# Editing a minibinder against a Flavobacteriales TRL-like protein

The target is a member of the TRL-like protein family from a Flavobacteriales bacterium, and the sequence used here may be just one domain of it.

Target sequence: MKIFKRLTLLGASAFVLASCSITQPLAVTNNSLGDKTGSSKNTCIFAAPAATSGAGYIISSGICLNSKYGIVEAVEKAGITKVGAVDIKITNFGIFRTYELIVAGE

Starting binder, a 78-residue minibinder: DVMERYKRVLERARRRIEQGGISREELVEILEELIPILEEMRPEDSNAIVLIKMAEGAIRNNFAEEMKKVIKIHELFV

The predicted pose of the binder on its target:
Amino acid sequence: MKIFKRLTLLGASAFVLASCSITQPLAVTNNSLGDKTGSSKNTCIFAAPAATSGAGYIISSGICLNSKYGIVEAVEKAGITKVGAVDIKITNFGIFRTYELIVAGE
Amino acid sequence: DVMERYKRVLERARRRIEQGGISREELVEILEELIPILEEMRPEDSNAIVLIKMAEGAIRNNFAEEMKKVIKIHELFV
């Protein structure tokens, strides 16, 4: 059934286009990247545009679910004592935005 | 040197926070001491602007727990 396969591909493509995700480097230190990775995630509604937030590297905006979101949560979950790098992954989905700090370290 | 001064302020701050009873005013003073050192580091350390912004934001919000977390982040980066 070629029509079903094409409709499935079109549906999957439309779903991918309805959400956007980008990962940006946020900080790099002189420490080792180590072998530990931690993360902290926050889902927010009505978030401000990221490009206008001078403090937005670490801070999420809008009405958010995770009051503990931050580098400290990420390092505590992974037992990291020295941070080598921090990335931020931002996913937009309609009026929702998900922020994920990804910390690598020792 | 500049990095050594930065580390000394952070170590003093860590010890003071561990003693307990630190006031918001004391936390503001620590963060205000860190900012000019970070400004001196800025040409050589691309992370300095982020650390300065976090310190300024924490002072502006004036919450003790936020300021303690920011100081901890500064320690994690050195």
């Amino acid at each position: 059934m070629k029509i079903f396969k094409r409709l499935t591909l079109l549906g999957a493509s439309a779903f991918v286009l309805a959400s956007c995700s980008i990962t940006q480097p946020l900080a790099v230190t002189n420490n080792s990247l180590g072998d530990k990775t931690g993360s902290s995630k926050n889902t927010c509604i009505f978030a401000a545009p990221a490009a206008t937030s001078g403090a937005g590297y670490i801070i999420s905006s809008g009405i958010c679910l995770n009051s503990k979101y931050g580098i400290v949560e990420a390092v505590e979950k992974a037992g990291i004592t020295k941070v080598g790098a921090v990335d931020i992954k931002i996913t937009n989905f309609g009026i929702f935005r998900t922020y994920e700090l990804i910390v690598a370290g020792e | 040197d500049v990095m050594e001064r930065y580390k000394r302020v952070l170590e003093r701050a860590r010890r003071r926070i561990e003693q307990g009873g630190i006031s918001r005013e004391e936390l503001v003073e620590i963060l205000e001491e860190l900012i000019p050192i970070l400004e001196e580091m800025r040409p050589e350390d691309s992370n300095a602007i982020v650390l300065i912004k976090m310190a300024e934001g924490a002072i502006r919000n004036n919450f003790a727990e936020e300021m303690k977390k920011v100081i901890k982040i500064h320690e994690l980066f050195v």

The site on the target combines strand residues such as Ala27, Val28 and Val83, a helix carrying Ile71, Val72 and Val75, and loops that include Thr29 to Asn31. All structures and binding effects here are model predictions, so experiments might show something different.

Every edit is made in the binder. Each mutant is built from, and compared with, the best design so far, which we call the reference.

## p.Lys69Gly and p.Leu76Ala

This mutant's affinity for the target is estimated to be lower than that of the reference, the starting design. Both positions lie in the binder's fourth helix. Lys69 rests against target Val72, while Leu76 touches target Val75, Thr81 and Val83 and forms a backbone-to-backbone hydrogen bond with Val83.

The mutant cannot be placed reliably on the target. Trimming both side chains probably removes useful nonpolar surface, and glycine may also loosen the helix.

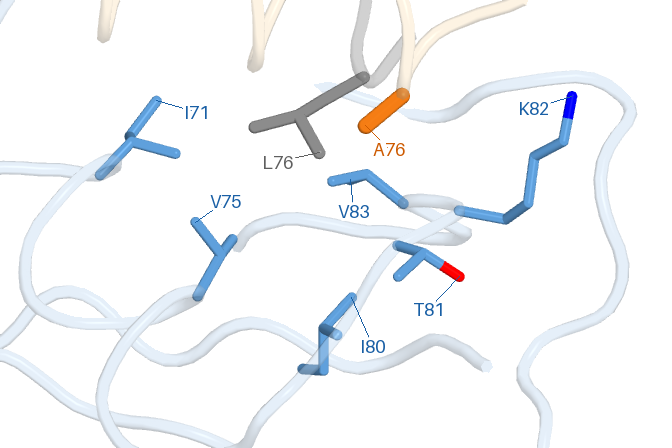
The p.Leu76Ala edit near target Val75, Thr81 and Val83, with the old side chain gray, the new one orange and target residues blue. Throughout, dashed lines are the polar contacts of just the one model drawn; the text goes by what most predictions agree on, which may be fewer bonds.

## p.Ile73Glu and p.Val78Ala

With these edits, the binder is predicted to hold the target less firmly. Binder Ile73, in helix 4, lies against target Ile71 and Val72, and the binder's terminal Val78 hydrogen-bonds through its backbone to target Asn31 and Lys82.

No dependable binding position emerges. Charged glutamate is a plausible misfit beside those hydrophobic helix residues, though the alanine may contribute too.

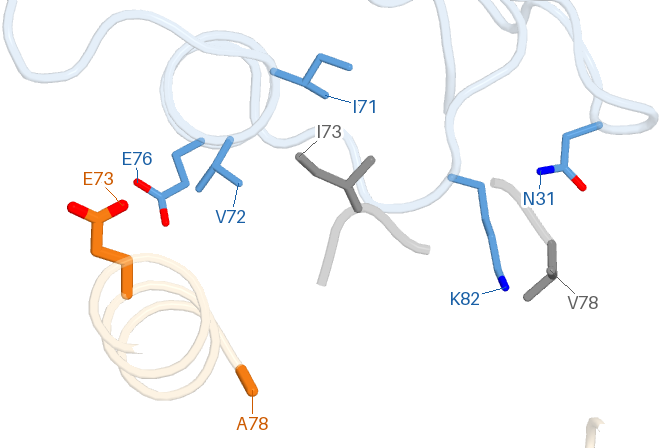
The p.Ile73Glu and p.Val78Ala edits, laid onto the earlier design's pose, near target Asn31, Ile71, Val72 and Lys82.

## p.Lys69Leu and p.Leu76Glu

Set against the reference, this mutant is expected to bind more weakly. Its placement is uncertain, so the new contacts are unknown. Glutamate at binder position 76 would bring a charge to target Val75 and Val83, where shedding its water is likely costly. The leucine replacing Lys69 beside target Val72 may share the blame.

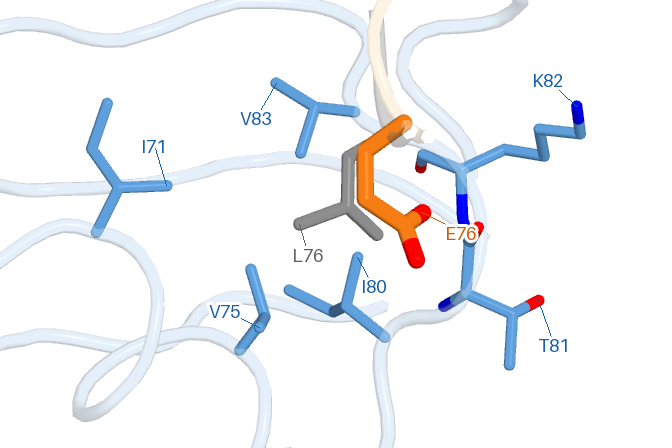
The p.Leu76Glu edit, laid onto the earlier design's pose, near target Val75, Thr81 and Val83.

## p.Met54Gln and p.Phe77Ile

With this pair, the modelled complex seems more loosely bound. Binder Met54, in helix 3, has no lasting contact with the target, but Phe77, in helix 4, nestles among target Ala27, Thr29, Ile71, Val83 and Val86.

The mutant's binding position is unresolved. Short, branched isoleucine may not reach as far into that hollow, although an indirect effect of the glutamine remains possible.

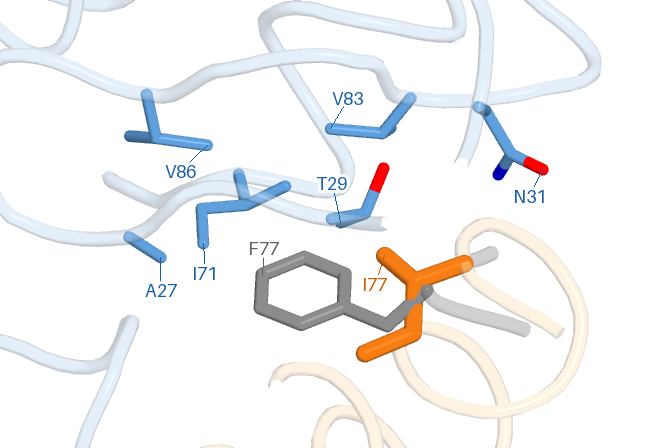
The p.Phe77Ile edit among target Ala27, Thr29, Ile71, Val83 and Val86.

## p.Leu76Ile and p.Phe77Asp

Estimated affinity again falls below that of the reference, and the mutant has no trustworthy placement. Aspartate would put a small, charged group in the largely hydrophobic space that binder Phe77 fills. Isoleucine, branching close to the backbone, could also disturb the fit of position 76 against target Val83.

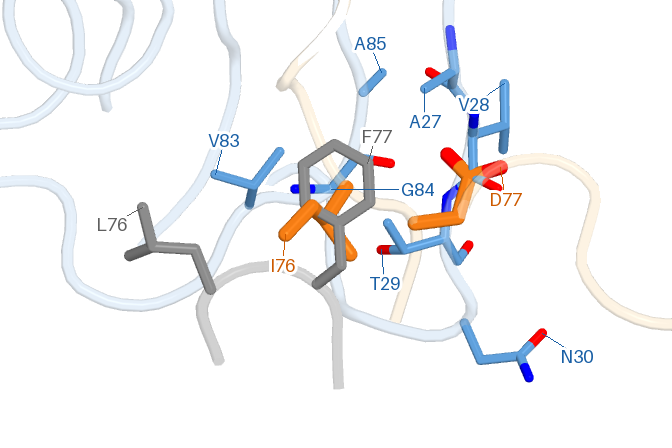
The p.Leu76Ile and p.Phe77Asp edits, laid onto the earlier design's pose, near target Ala27, Thr29 and Val83.

## p.Asn47Ser and p.Ala64Leu

With these edits, the binder is predicted to hold the target far more firmly. In the binder's third helix, Asn47 hydrogen-bonds to the backbone of target Val28, whereas the smaller Ser47 sits against target Thr29. Binder position 64, in helix 4, makes no persistent target contact before or after.

Serine may let the binder settle closer, or leucine may stabilize the binder's own fold, and this mutant cannot separate the two. Both edits carry forward into a new reference.

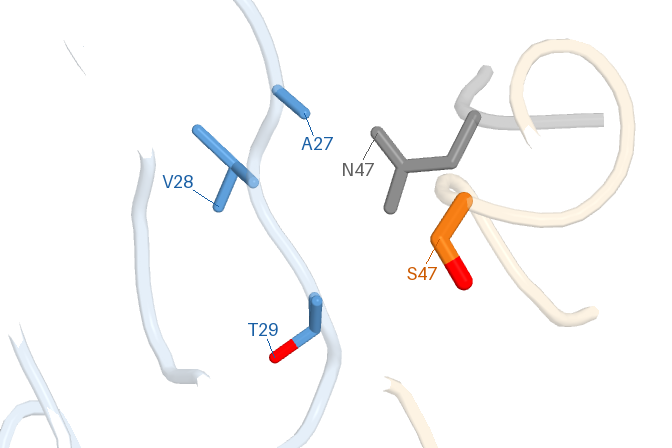
The p.Asn47Ser edit beside target Ala27, Val28 and Thr29.

## p.Val50Ile and p.Leu76Tyr

This mutant and the new reference are expected to bind about equally. Binder position 50, in helix 3, touches target Ala27 as either valine or isoleucine. Tyr76 keeps leucine's contacts with target Val75 and Thr81 and the backbone bond to Val83, but loses the packing against Val83.

Elsewhere, binder Ser47, Lys69 and Glu75 gain hydrogen bonds to target Asn30, Tyr69 and Lys82, respectively, while binder Lys69, Lys72 and Ile73 stop leaning on target Val72. The gains and losses may cancel, and neither edit is kept.

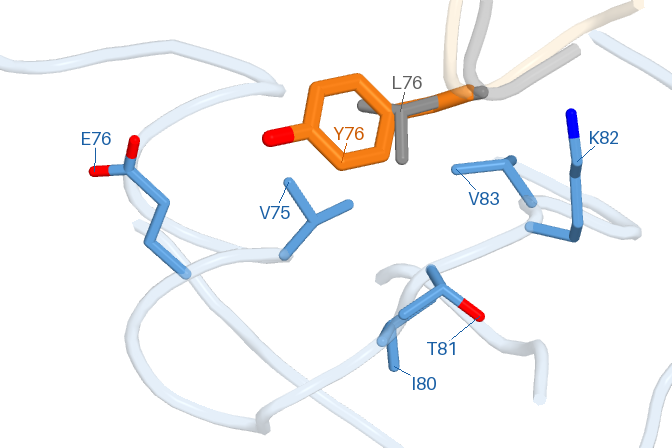
The p.Leu76Tyr edit near target Val75, Thr81 and Val83.

## p.Val50Phe

With p.Val50Phe, the modelled complex seems more tightly bound. Binder Val50 reaches only target Ala27, but the phenylalanine ring also meets target Leu26, Ile58 and Ile71. It appears to cover a hydrophobic patch that valine and isoleucine are too short to span. This edit comes alone, so it earns the credit, and it joins the reference.

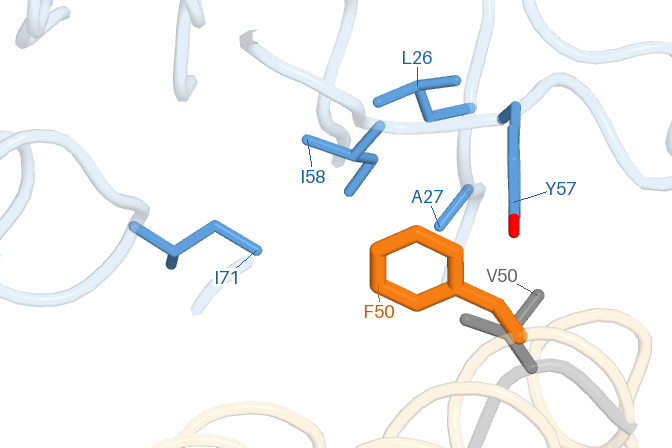
The p.Val50Phe edit among target Leu26, Ala27, Ile58 and Ile71.

## p.Glu44Asn

This mutant's estimated affinity is close to that of the reference. Binder position 44 lies in the loop before helix 3 and only grazes target Asn30 with either side chain. Removing the charge seems to matter little out at this edge, and Glu44 stays.

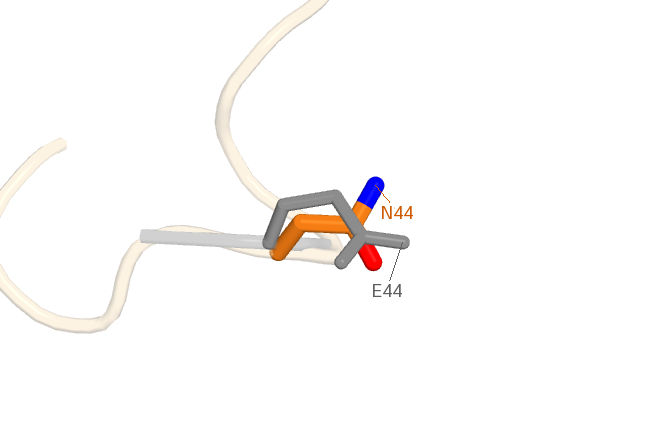
The p.Glu44Asn edit, with no target residue close enough to be drawn.

## p.Ser46Gly and p.Lys69Trp

With these edits, the binder is predicted to hold the target far less firmly. Ser46, in the same binder loop, hydrogen-bonds to the backbone of target Val28, which glycine merely brushes. Binder Trp69 keeps lysine's contact with target Val72 and adds Ile58.

More contact does not guarantee a better design. The lost hydrogen bond, a floppier loop or an awkward fit for the bulky ring could each be responsible.

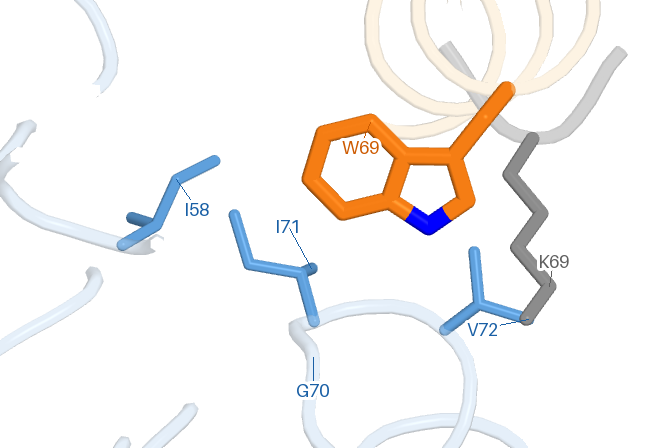
The p.Lys69Trp edit near target Ile58, Ile71 and Val72.

## p.Phe77Asn

Compared with the reference, this mutant is expected to bind much more weakly. Binder Phe77 now lies against target Ala27, Thr29, Val83 and Val86, with a backbone hydrogen bond to Asn31. With asparagine, the binder has no reliable placement.

This single edit isolates position 77, and suggests that a small polar side chain cannot replace a large hydrophobic one there.

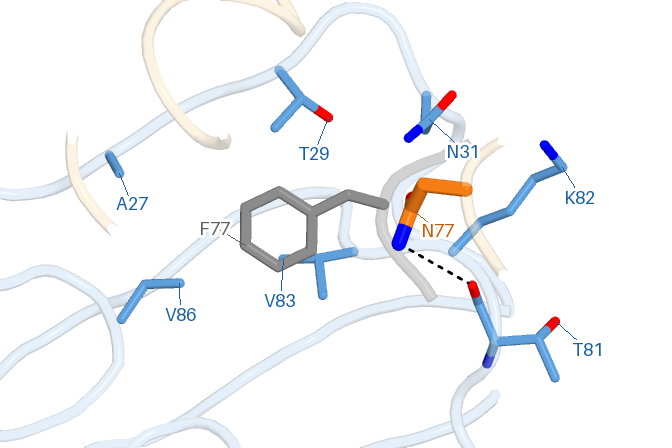
The p.Phe77Asn edit among target Ala27, Thr29, Asn31, Val83 and Val86.

## p.Phe50Ile and p.Lys69His

With this pair, the modelled complex seems far more loosely bound. Binder Ile50 retains target Ala27 but gives up Leu26, Ile58 and Ile71, while binder His69 touches target Val72 as lysine does. The shrunken hydrophobic contact fits the earlier gain from phenylalanine, though histidine may add to the loss.

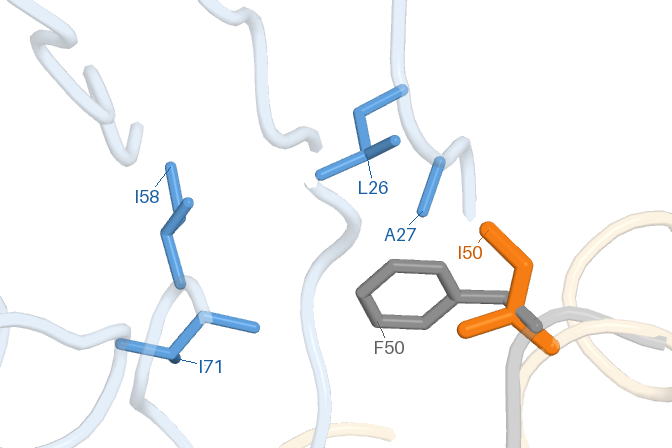
The p.Phe50Ile edit among target Leu26, Ala27, Ile58 and Ile71.

## p.Lys69Phe

This mutant's affinity is estimated to be far lower than that of the reference. Binder Lys69 rests on target Val72, and a hydrophobic ring might seem a natural partner for valine, yet the mutant cannot be positioned with any certainty.

Every mutant that replaces Lys69 fares worse, and here the edit stands alone. Lysine's flexible chain may cover the valine while leaving its charge in water, but the contacts alone do not settle why it is preferred.

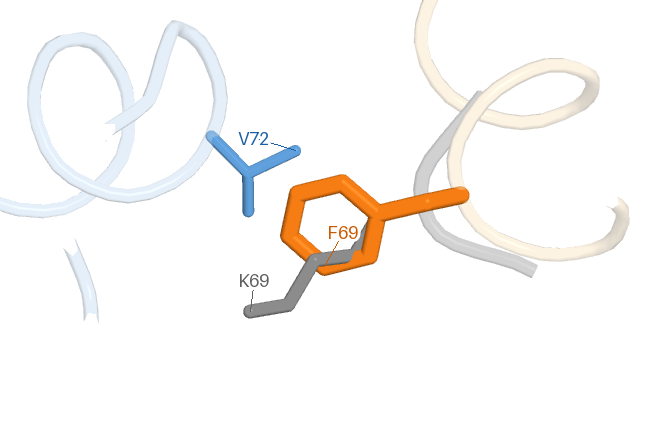
The p.Lys69Phe edit beside target Val72.

## p.Ser46Lys and p.Val78Gln

With these edits, the binder is predicted to hold the target more firmly. Binder Lys46 trades serine's hydrogen bond to target Val28 for packing against Val28 and Thr29, plus a backbone hydrogen bond to Asn30. At the binder's tail, Val78's backbone bond to target Lys82 gives way to Gln78's faint contact with Asn31 and Lys82.

Lysine's broader contact, which glycine could not supply, is the likelier source of the gain, but neither edit is tested alone. Both enter the reference.

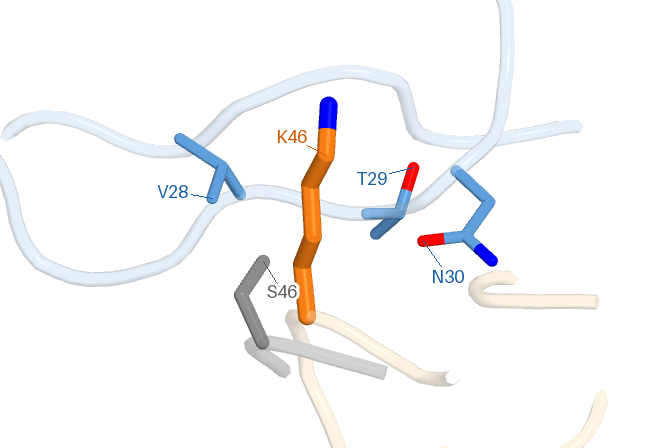
The p.Ser46Lys edit beside target Val28, Thr29 and Asn30.

## p.Asp45Leu

Against the updated reference, this mutant is expected to bind far more weakly. Binder Asp45 only skims target Asn30, yet with leucine no convincing binding position is found. The contacts do not explain so large a loss. Aspartates just ahead of a helix often stabilize its first turn, so this one may help shape the binder's loop.

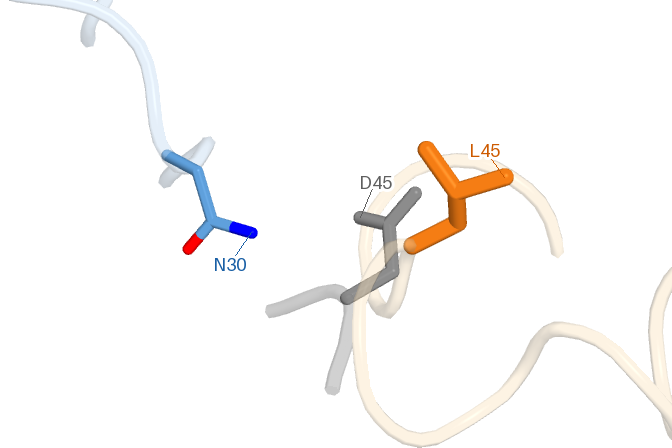
The p.Asp45Leu edit near target Asn30.

## p.Ile49Pro and p.Phe77Met

With this pair, the modelled complex seems about as tightly bound as the reference. Binder position 49, early in helix 3, has no sustained target contact with either residue. Binder Met77 keeps target Thr29, Val83 and the backbone bond to Asn31, but loses Ala27 and Val86. Meanwhile, binder Gln78 gains a backbone hydrogen bond to target Lys82.

Long, flexible and hydrophobic, methionine may stand in for the ring where shorter side chains do not. Neither edit is carried forward.

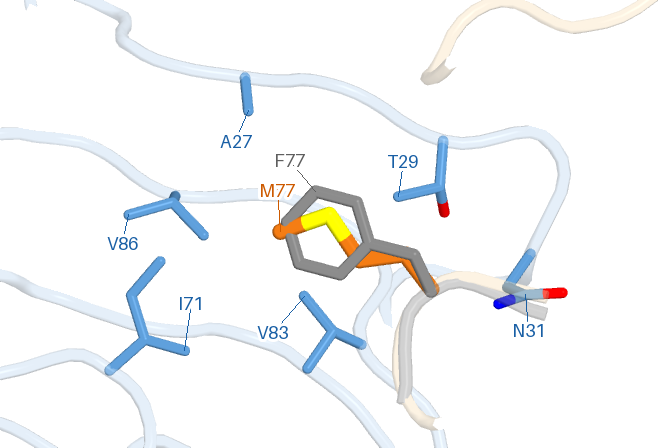
The p.Phe77Met edit among target Ala27, Thr29, Asn31, Val83 and Val86.

## The final design

The best design carries p.Ser46Lys, p.Asn47Ser, p.Val50Phe, p.Ala64Leu and p.Val78Gln. It is predicted to bind far better than the starting design, and its interface is modelled with confidence.

Final sequence: DVMERYKRVLERARRRIEQGGISREELVEILEELIPILEEMRPEDKSAIFLIKMAEGAIRNNFLEEMKKVIKIHELFQ

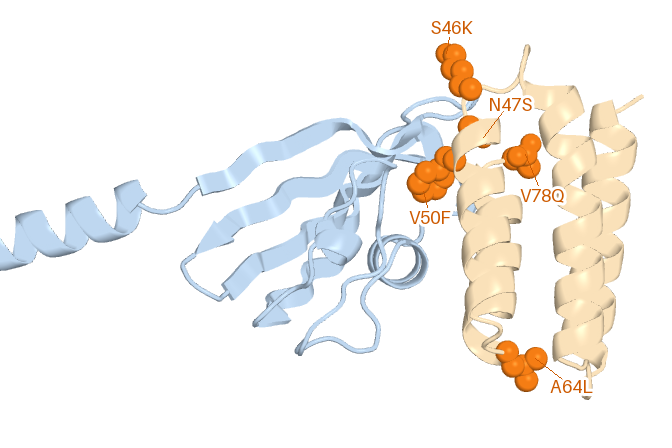
The whole final complex, with the target pale blue, the binder pale orange and side chains that differ from the start as orange spheres.

## What this target wants from a binder

The predictions favor large hydrophobic side chains at binder positions 50 and 77. Phe50 covers target Leu26, Ala27 and Ile71, while Phe77 fills the space by target Ala27, Thr29, Val83 and Val86, where methionine also appears tolerated. Binder Ile73 and Leu76 extend this nonpolar surface across the target's helix, and tyrosine seems acceptable at 76.

Along target Val28 to Asn30, the models favor binder Lys46 and Ser47, which combine close packing with backbone hydrogen bonds, though each arrives alongside another edit. They also favor keeping binder Lys69 against target Val72, and keeping binder Asp45 despite its slight contact.

The clearest things to avoid, by these predictions, are a small polar residue at binder position 77, an aromatic ring at 69 and leucine at 45. Paired edits also caution against shrinking positions 50 or 76, glycine at 46, and negative charge at 73, 76 or 77.